# Changes to a nanobody against PTS sugar transporter subunit IIB

Target, PTS sugar transporter subunit IIB from Lactobacillales: MIKIRLICAMGMSTSMVVQKMREAADQLGLKADIAAQSETAFEEQGETVDLLLLGPQIGHLLAPLQERYRDAGFPIAVIDLMDYGMLNGEKILKDGLALIEEAK

Starting nanobody, numbered sequentially along the chain: QVQLVESGGGLVQAGGSLRLSCAASGFTGSIEYAWWYRQAPGKEREWVAAIDVAKGETWYADSVKGRFTISRDNAKNTVYLQMNSLKPEDTAVYYCNVAVRIGEGIYDFYWGQGTQVTVSA

Computed backbone of the complex, before any changes:
């Protein structure tokens, strides 16, 4: 089960992106746990993930989060602005899977 | 204070045309990216069209390709959606979403309040 978490500043677009990513995972036959949450909720969970994605609105958090989680072993990336706006969950998921593979 | 107002909706017979406008005011930047979405009653909001203003590139959902055209007025912060050959299935509230750059790789996103399009058989 691949675990992916999205942190974004605004709710409605994020939920639509998550749904499209889940649909893409289903079409690929991939078992994935994909969800959005606040930065605070992510920190409080304390669970490890395979990938952390940031919405384009909070791209400035990339470097601080990479430093905070530098020993955690999972990649952190900012979702491409156009993919996010187009709700292109398939591309976001596939790009994310490539990052997970590269981090091995 | 930034405001984004959609207009141009209304009632039209199948086969007709409408042009939606999404006008931005109250900010000093220019729209770099824009999207149109729609939401029919009881359904989830779906993406319809997108534009990268700087590159002049556009994209469309398969359901509207060839019938809808997204564009921008170079002199104004206004984005348009030209809707031709309308079908009853196009009935929805249409929303505009725009991205305005506020820093290096950082954007603010603004949503309009929606404009109703109703296509009668």
């Amino acid at each position: 089960m691949i675990k992916i978490r999205l942190i974004c500043a605004m709710g409605m677009s994020t939920s639509m992106v998550v749904q499209k990513m889940r649909e893409a995972a289903d079409q690929l036959g991939l078992k994935a746990d994909i969800a959005a949450q606040s930065e605070t909720a992510f920190e409080e969970q304390g669970e490890t993930v395979d990938l952390l994605l940031l919405g384009p609105q909070i791209g400035h958090l990339l470097a601080p989060l990479q430093e905070r989680y530098r020993d955690a072993g999972f990649p952190i990336a900012v979702i491409d602005l156009m993919d996010y706006g187009m709700l292109n969950g398939e591309k976001i998921l596939k790009d994310g899977l490539a990052l997970i593979e590269e981090a091995k | 204070q930034v405001q984004l107002v959609e207009s141009g909706g209304g009632l039209v017979q199948a086969g007709g045309s409408l042009r939606l406008s999404c006008a931005a005011s109250g900010f000093t930047g220019s729209i770099e990216y824009a999207w149109w979405y729609r939401q029919a009653p009881g359904k989830e909001r779906e993406w319809v069209a997108a534009i990268d203003v700087a590159k002049g590139e556009t994209w469309y959902a398969d359901s509207v390709k060839g019938r809808f055209t997204i564009s921008r007025d170079n002199a104004k912060n206004t984005v348009y959606l030209q809707m031709n050959s309308l079908k009853p299935e196009d009935t929805a509230v249409y929303y505009c979403n725009v991205a305005v750059r506020i820093g290096e790789g950082i954007y603010d996103f603004y949503w309009g309040q929606g404009t109703q399009v109703t296509v009668s058989a």

Every structure and every shift in binding described here comes from computation, not from measurement.

## E104P

What happens when proline replaces E104 in the nanobody's CDR3 loop?

The change is predicted to be tolerated, with no clear gain. The starting design cannot be placed reliably on the target, so there are no earlier contacts to compare, and P104 makes no consistent contact in the mutant. The starting design remains the template, the best design so far and the basis for the next mutant.

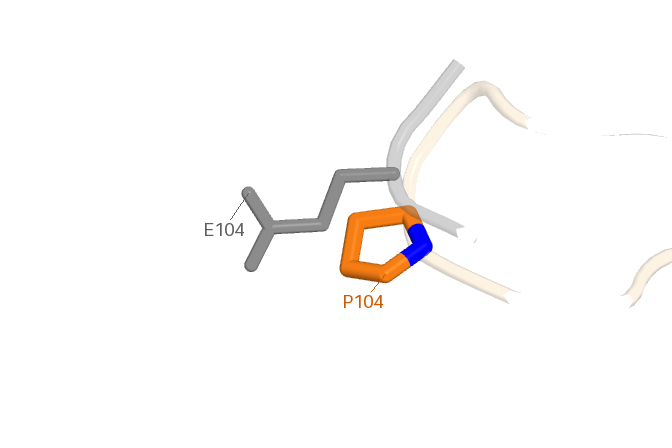
Close-up of E104P, with the old side chain gray and the new one orange; target residues, otherwise blue, are too distant to be drawn. Only one of the repeated predictions is pictured each time, with dashes for its possible hydrogen bonds; the discussion ignores those that don't recur across predictions.

## I106S

How does a small, polar serine fare in place of I106 in CDR3?

This mutant is a better predicted binder and becomes the template. The nanobody now takes up a defined position, with S106 forming hydrogen bonds to both the backbone and the side chain of target H60. Isoleucine's hydrocarbon side chain cannot make such bonds, so the new hydroxyl probably helps to anchor the loop.

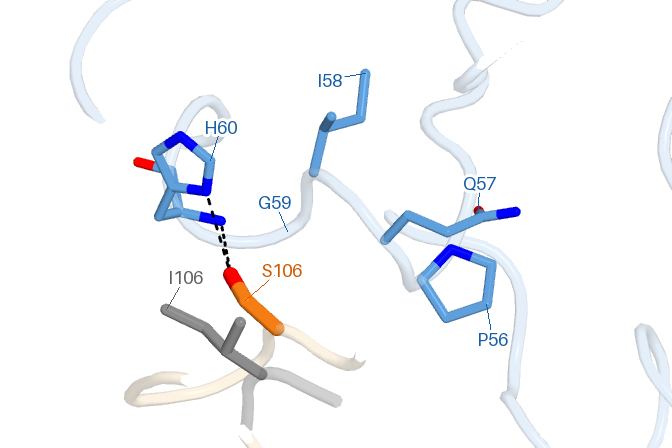
I106S beside the target stretch from P56 to H60.

## W35L

What follows from exchanging the CDR1 tryptophan W35 for leucine?

Predicted binding is about the same. W35 lies against target L81, G85 and M86, whereas leucine reaches only G85, and binder A50 also loses its contact with target M86. The reduced contact does not explain the neutral result, though a smaller hydrophobic side chain may be adequate here. The template keeps W35.

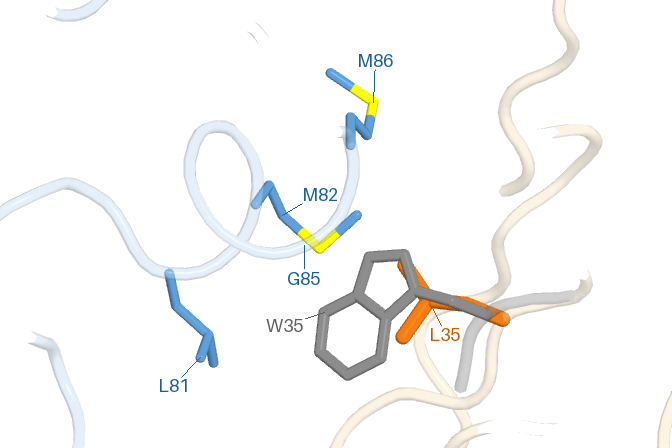
W35L with target L81, M82, G85 and M86.

## V53A

Does trimming V53 in CDR2 to alanine make a difference?

The change is predicted to be advantageous and is carried forward. Neither valine nor alanine holds a steady contact with the target, but elsewhere binder W35 now reaches target M82, and binder A99 meets target L81. The benefit therefore seems indirect, perhaps because a smaller residue lets the neighbouring loops settle against this hydrophobic patch.

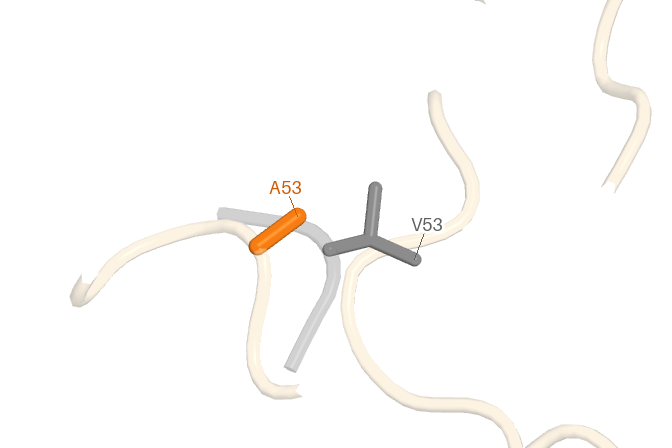
V53A, with no target residue near enough to show.

## A50Y

What is the effect of putting tyrosine at A50 in CDR2?

The mutant is a far poorer predicted binder. A50 rests against target M86, while tyrosine meets M82 instead, and the contacts of binder W35 with M82 and binder A99 with L81 disappear. In the nanobody framework, R45 gains contact with target M16, and E44 forms a salt bridge with target K20 but also approaches the like-charged E23. Such widespread differences suggest that the bulky ring pushes the nanobody into a less favorable position. A50 stays.

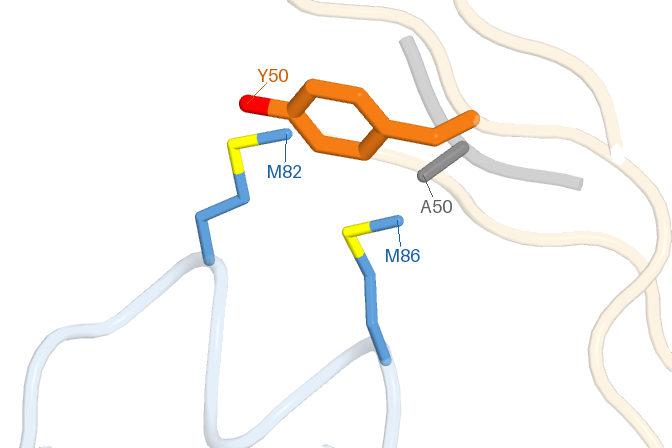
A50Y next to target M82 and M86.

## Y107V

How does the design respond when Y107 in CDR3 becomes valine?

This change is predicted to be damaging, so it is dropped. Like tyrosine, valine touches target L81 and makes a main-chain hydrogen bond with target P56. The only contact lost lies elsewhere, between binder R45 and target M12. The local contacts do not account for the result, although a short, branched side chain may cover the surface less well than a ring.

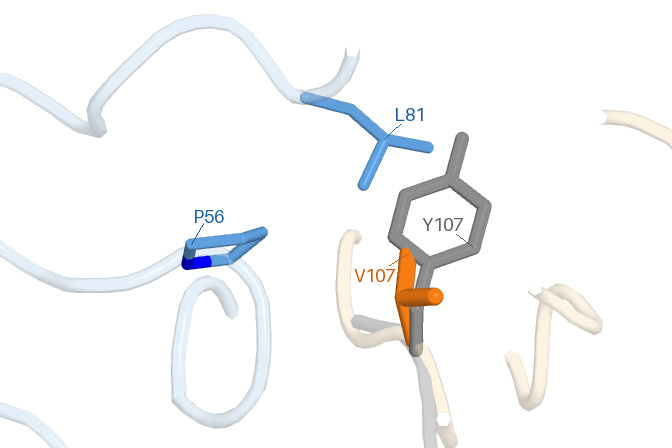
Y107V with target P56 and L81.

## S106V

What if valine takes the place of the CDR3 serine S106?

The result is a poorer predicted binder, and S106 is retained. In this template, serine hydrogen-bonds to the backbone of target G59 and H60 and to the H60 side chain. Valine makes no lasting contact. The main-chain bond from binder Y107 to target P56 also goes, as does the contact of binder A99 with target L81, while binder R45 picks up target M16. Removing the hydroxyl appears to loosen the surrounding loop.

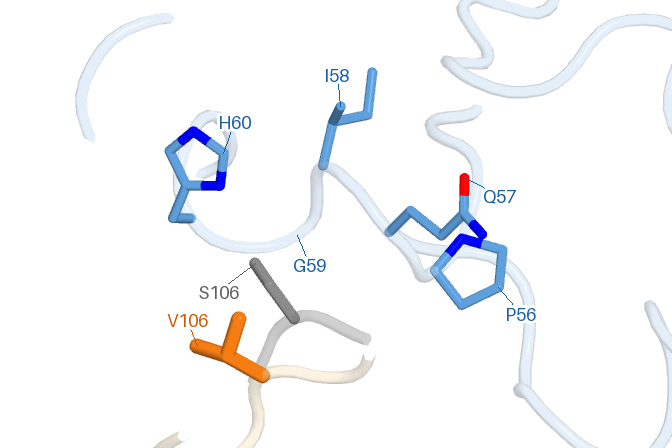
S106V alongside target P56, Q57, I58, G59 and H60.

## Y33I

How does isoleucine compare with tyrosine at binder position 33, in CDR1?

Isoleucine is predicted to be damaging. Both residues touch target L81 and M82, but in the mutant, binder W35 loses M82, and binder A50 and W59 both lose M86. The tyrosine ring may help to hold these neighbours against the target's methionines. Y33 stays in the template.

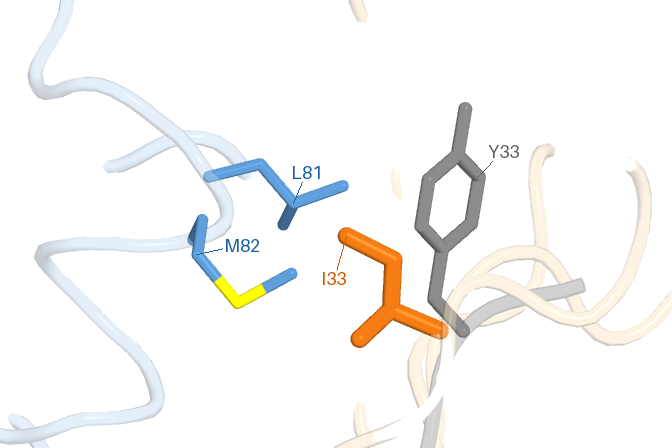
Y33I with target L81 and M82.

## F109L

What comes of replacing F109 in CDR3 with leucine?

The mutant is a poorer predicted binder and is set aside. Phenylalanine spans target P56, Q57, L81 and Y84, whereas leucine keeps only Q57 and Y84. Binder E44 also comes close to target E23, another negative charge. Leucine is hydrophobic too, but it seems to lack the broad face needed to bridge the target's loop and helix.

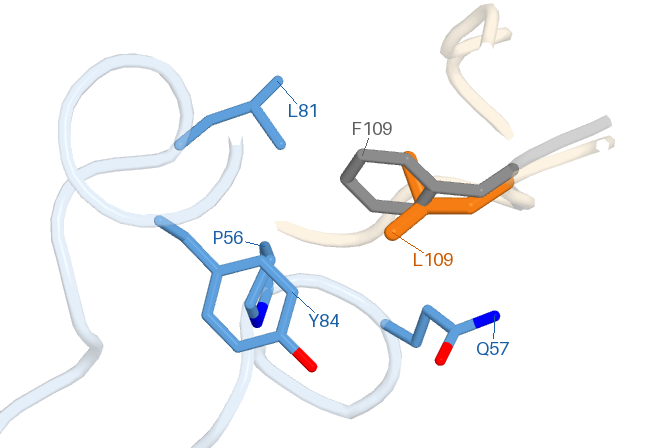
F109L among target P56, Q57, L81 and Y84.

## E104Y

What does tyrosine do in place of E104 in CDR3?

It is predicted to be tolerated, and the template is unchanged. Glutamate and tyrosine each only graze target H60. Since proline was also neutral here, this position probably lies too near the edge of the interface for its side chain to matter much.

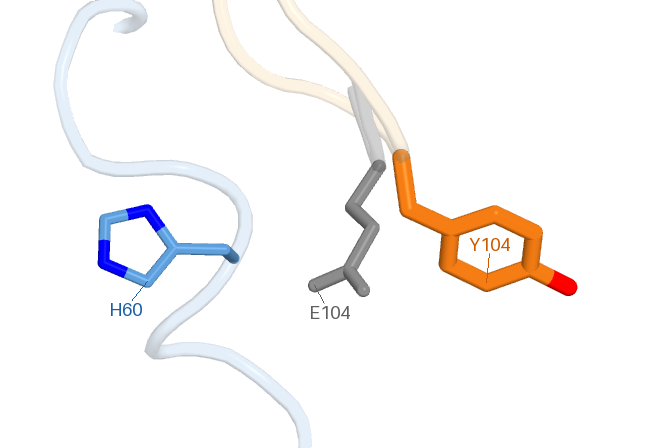
E104Y near target H60.

## Y107F

Does it matter if binder Y107 loses its hydroxyl and becomes phenylalanine?

Predicted binding is essentially unchanged. F107 preserves both the main-chain hydrogen bond with target P56 and the contact with target L81. Taken with the valine mutant, this suggests that the ring is the useful part of tyrosine and that the hydroxyl is dispensable. With no clear gain, the change is not adopted.

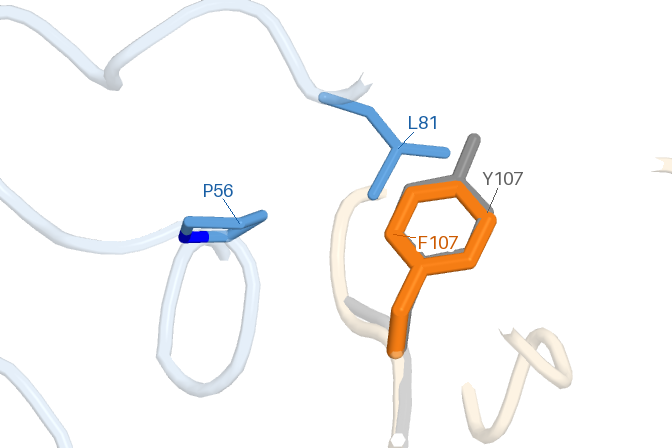
Y107F beside target P56 and L81.

## Y107W

How does the larger ring system of tryptophan fare at binder position 107?

The mutant is a better predicted binder and becomes the template. W107 keeps tyrosine's main-chain bond with target P56 and its contact with L81, and now also lies against P56 itself. Elsewhere, binder D52 gains contact with target M82. Aromatic faces pair well with proline rings, so the wider indole plausibly helps by covering P56 and L81 together.

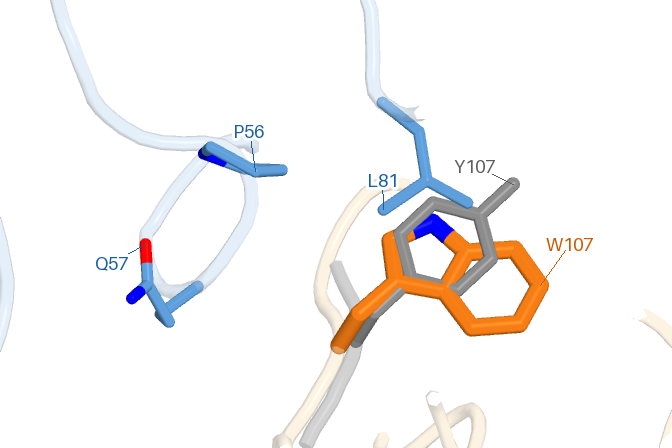
Y107W with target P56, Q57 and L81.

## S106V with W107

With W107 now next door, what is the effect of changing binder S106 to valine?

The change is again predicted to be damaging. Valine does touch target H60 this time, but serine's hydrogen bonds to G59 and H60 are gone. So are the main-chain bond between binder G105 and target G59, the side-chain contact of W107 with target P56, and the contact of binder D52 with target M82. A nonpolar contact seems a poor substitute for the polar network, and S106 stays.

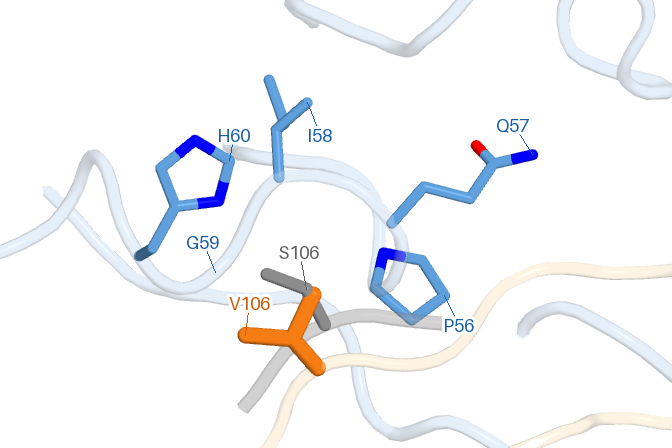
S106V in the W107 template, with target residues P56 to H60.

## W35Q

What happens when glutamine replaces W35 in CDR1?

This mutant is a far poorer predicted binder, and W35 is kept. Tryptophan covers target L81, M82, G85 and M86, but with glutamine the nanobody has no reliable placement at all. Leucine was tolerated here in an earlier template, so the likelier problem is a polar amide facing a hydrophobic patch, more than the loss of size.

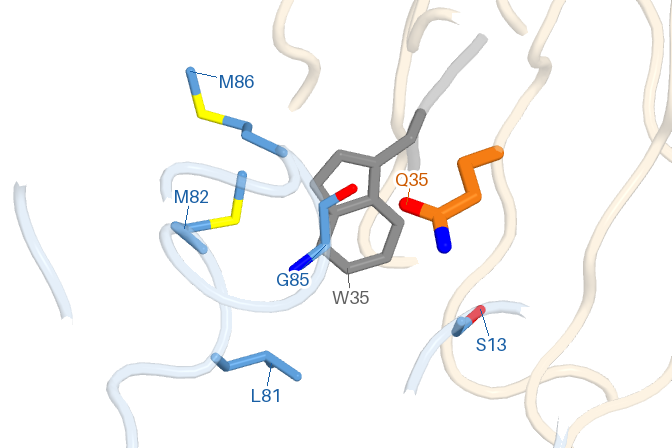
W35Q with target S13, L81, M82, G85 and M86.

## S106L

How does the design fare with leucine at binder position 106?

Leucine is predicted to be severely damaging and is not kept. Where serine bonded to target G59 and H60, no dependable arrangement of the complex remains. Isoleucine, valine and leucine all do worse than serine here, which points to a site that prefers a small side chain able to form hydrogen bonds.

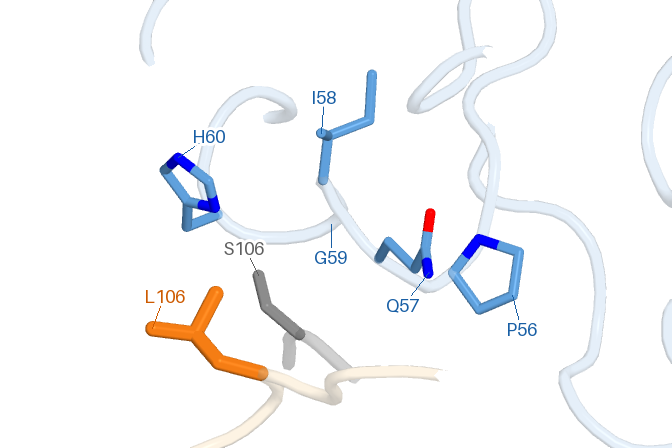
S106L beside the target segment from P56 to H60.

## D52V

What is the result of swapping the CDR2 aspartate D52 for valine?

The mutant is a poorer predicted binder, so D52 remains. Either residue touches target M82, but the mutant lacks the main-chain bond between binder G105 and target G59. Valine might seem the more natural partner for methionine, and the local contacts do not explain the decline. Aspartate may support a loop shape that helps to position the rest of the nanobody.

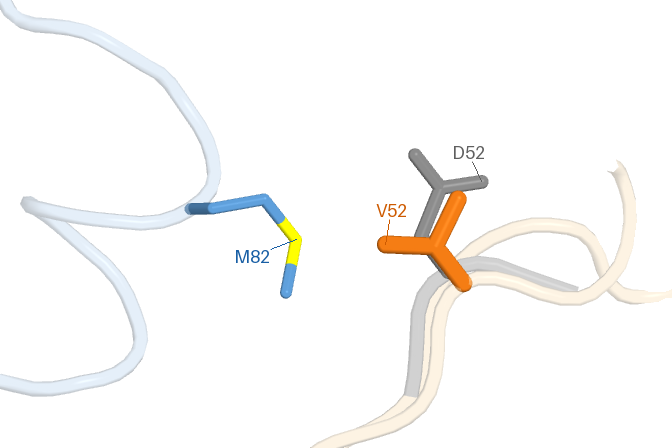
D52V next to target M82.

## W107L

What follows when W107 in CDR3 becomes leucine?

The change is predicted to be highly damaging. Leucine only brushes target L81 and loses both the contact and the main-chain bond with P56. Binder G105 and S106 lose their bonds to target G59, and binder A99 parts from L81, although binder R45 gains target M16. As valine also did poorly, an aromatic ring here appears to brace much of CDR3. The template keeps W107.

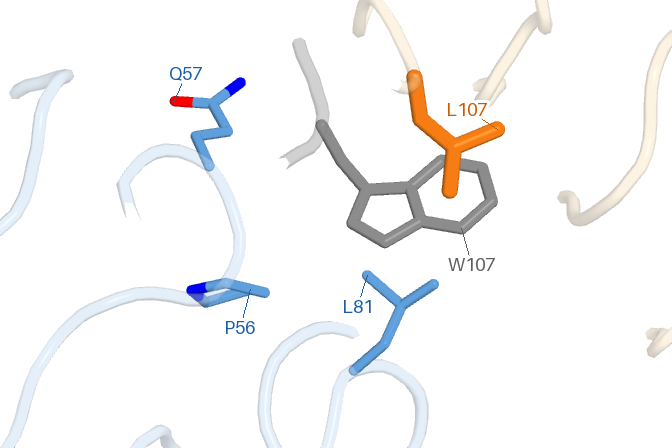
W107L with target P56, Q57 and L81.

## F109H

How does histidine compare with phenylalanine at binder position 109?

Histidine gives a far poorer predicted binder, and F109 stays. Phenylalanine sits against target P56, Q57, L81 and Y84, while histidine makes only glancing contact with P56 and L81. The main-chain bond from binder G105 to target G59 is lost too. Together with the leucine result, this suggests that the site favors a side chain that is both broad and nonpolar.

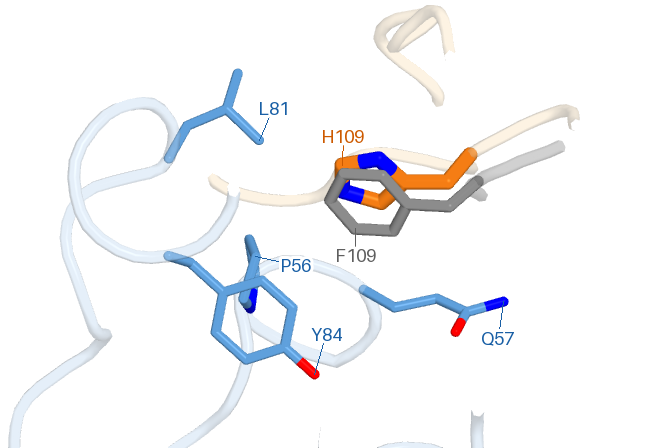
F109H among target P56, Q57, L81 and Y84.

## W59F

What does phenylalanine do in place of W59 in the nanobody's CDR2?

The change is predicted to be advantageous and is adopted. F59 touches target M82 and M86 just as tryptophan does, so the contacts leave the gain unexplained. The smaller ring may simply fit more comfortably against these methionines.

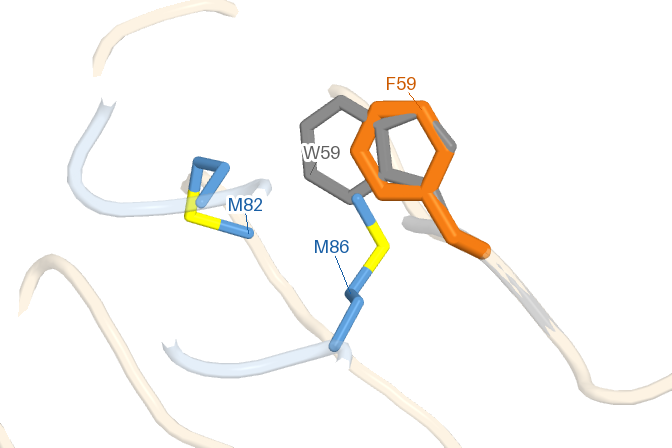
W59F with target M82 and M86.

## The resulting design

The best design overall carries I106S, V53A, Y107W and W59F. It is a far better predicted binder than the starting nanobody, although confidence in its modelled interface is only moderate.

Its sequence is: QVQLVESGGGLVQAGGSLRLSCAASGFTGSIEYAWWYRQAPGKEREWVAAIDAAKGETFYADSVKGRFTISRDNAKNTVYLQMNSLKPEDTAVYYCNVAVRIGEGSWDFYWGQGTQVTVSA

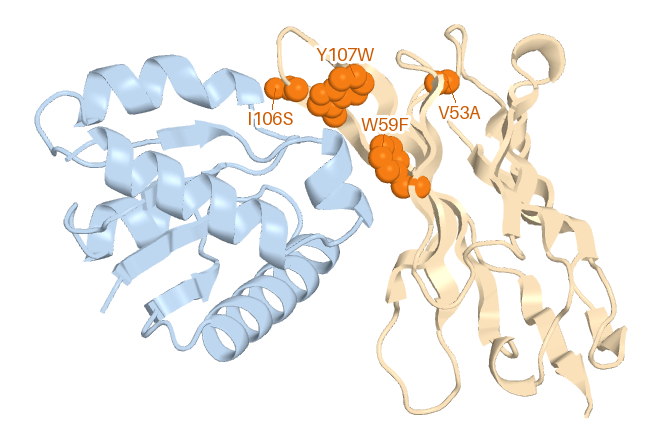
The whole final complex, with the target pale blue, the binder pale orange and the side chains that differ from the start as orange spheres.

## What this target wants from a binder

The predictions favor broad, mostly nonpolar cover for the target patch formed by L81, M82, G85, M86 and L87. Binder Y33, W35, F59 and A99 supply it, along with framework W47 and Y37, the latter also hydrogen-bonding to the backbone of target G85. Tyrosine is preferred to isoleucine at binder position 33, and phenylalanine to tryptophan at 59, while 35 accepts tryptophan or leucine. In CDR2, small alanines are favored at 50 and 53, and aspartate at 52.

Along the target stretch from P56 to H60, the predictions favor hydrogen bonds from CDR3, made by the main chain of G105 and W107 and by a serine at 106. Tryptophan at 107 and phenylalanine at 109 link this stretch to the hydrophobic patch, whereas position 104 tolerates quite different residues.

The binder changes to avoid, according to the predictions, are aliphatic residues at 106 or in place of the rings at 33, 107 and 109, polar replacements such as glutamine at 35 or histidine at 109, a bulky ring at 50, and valine at 52.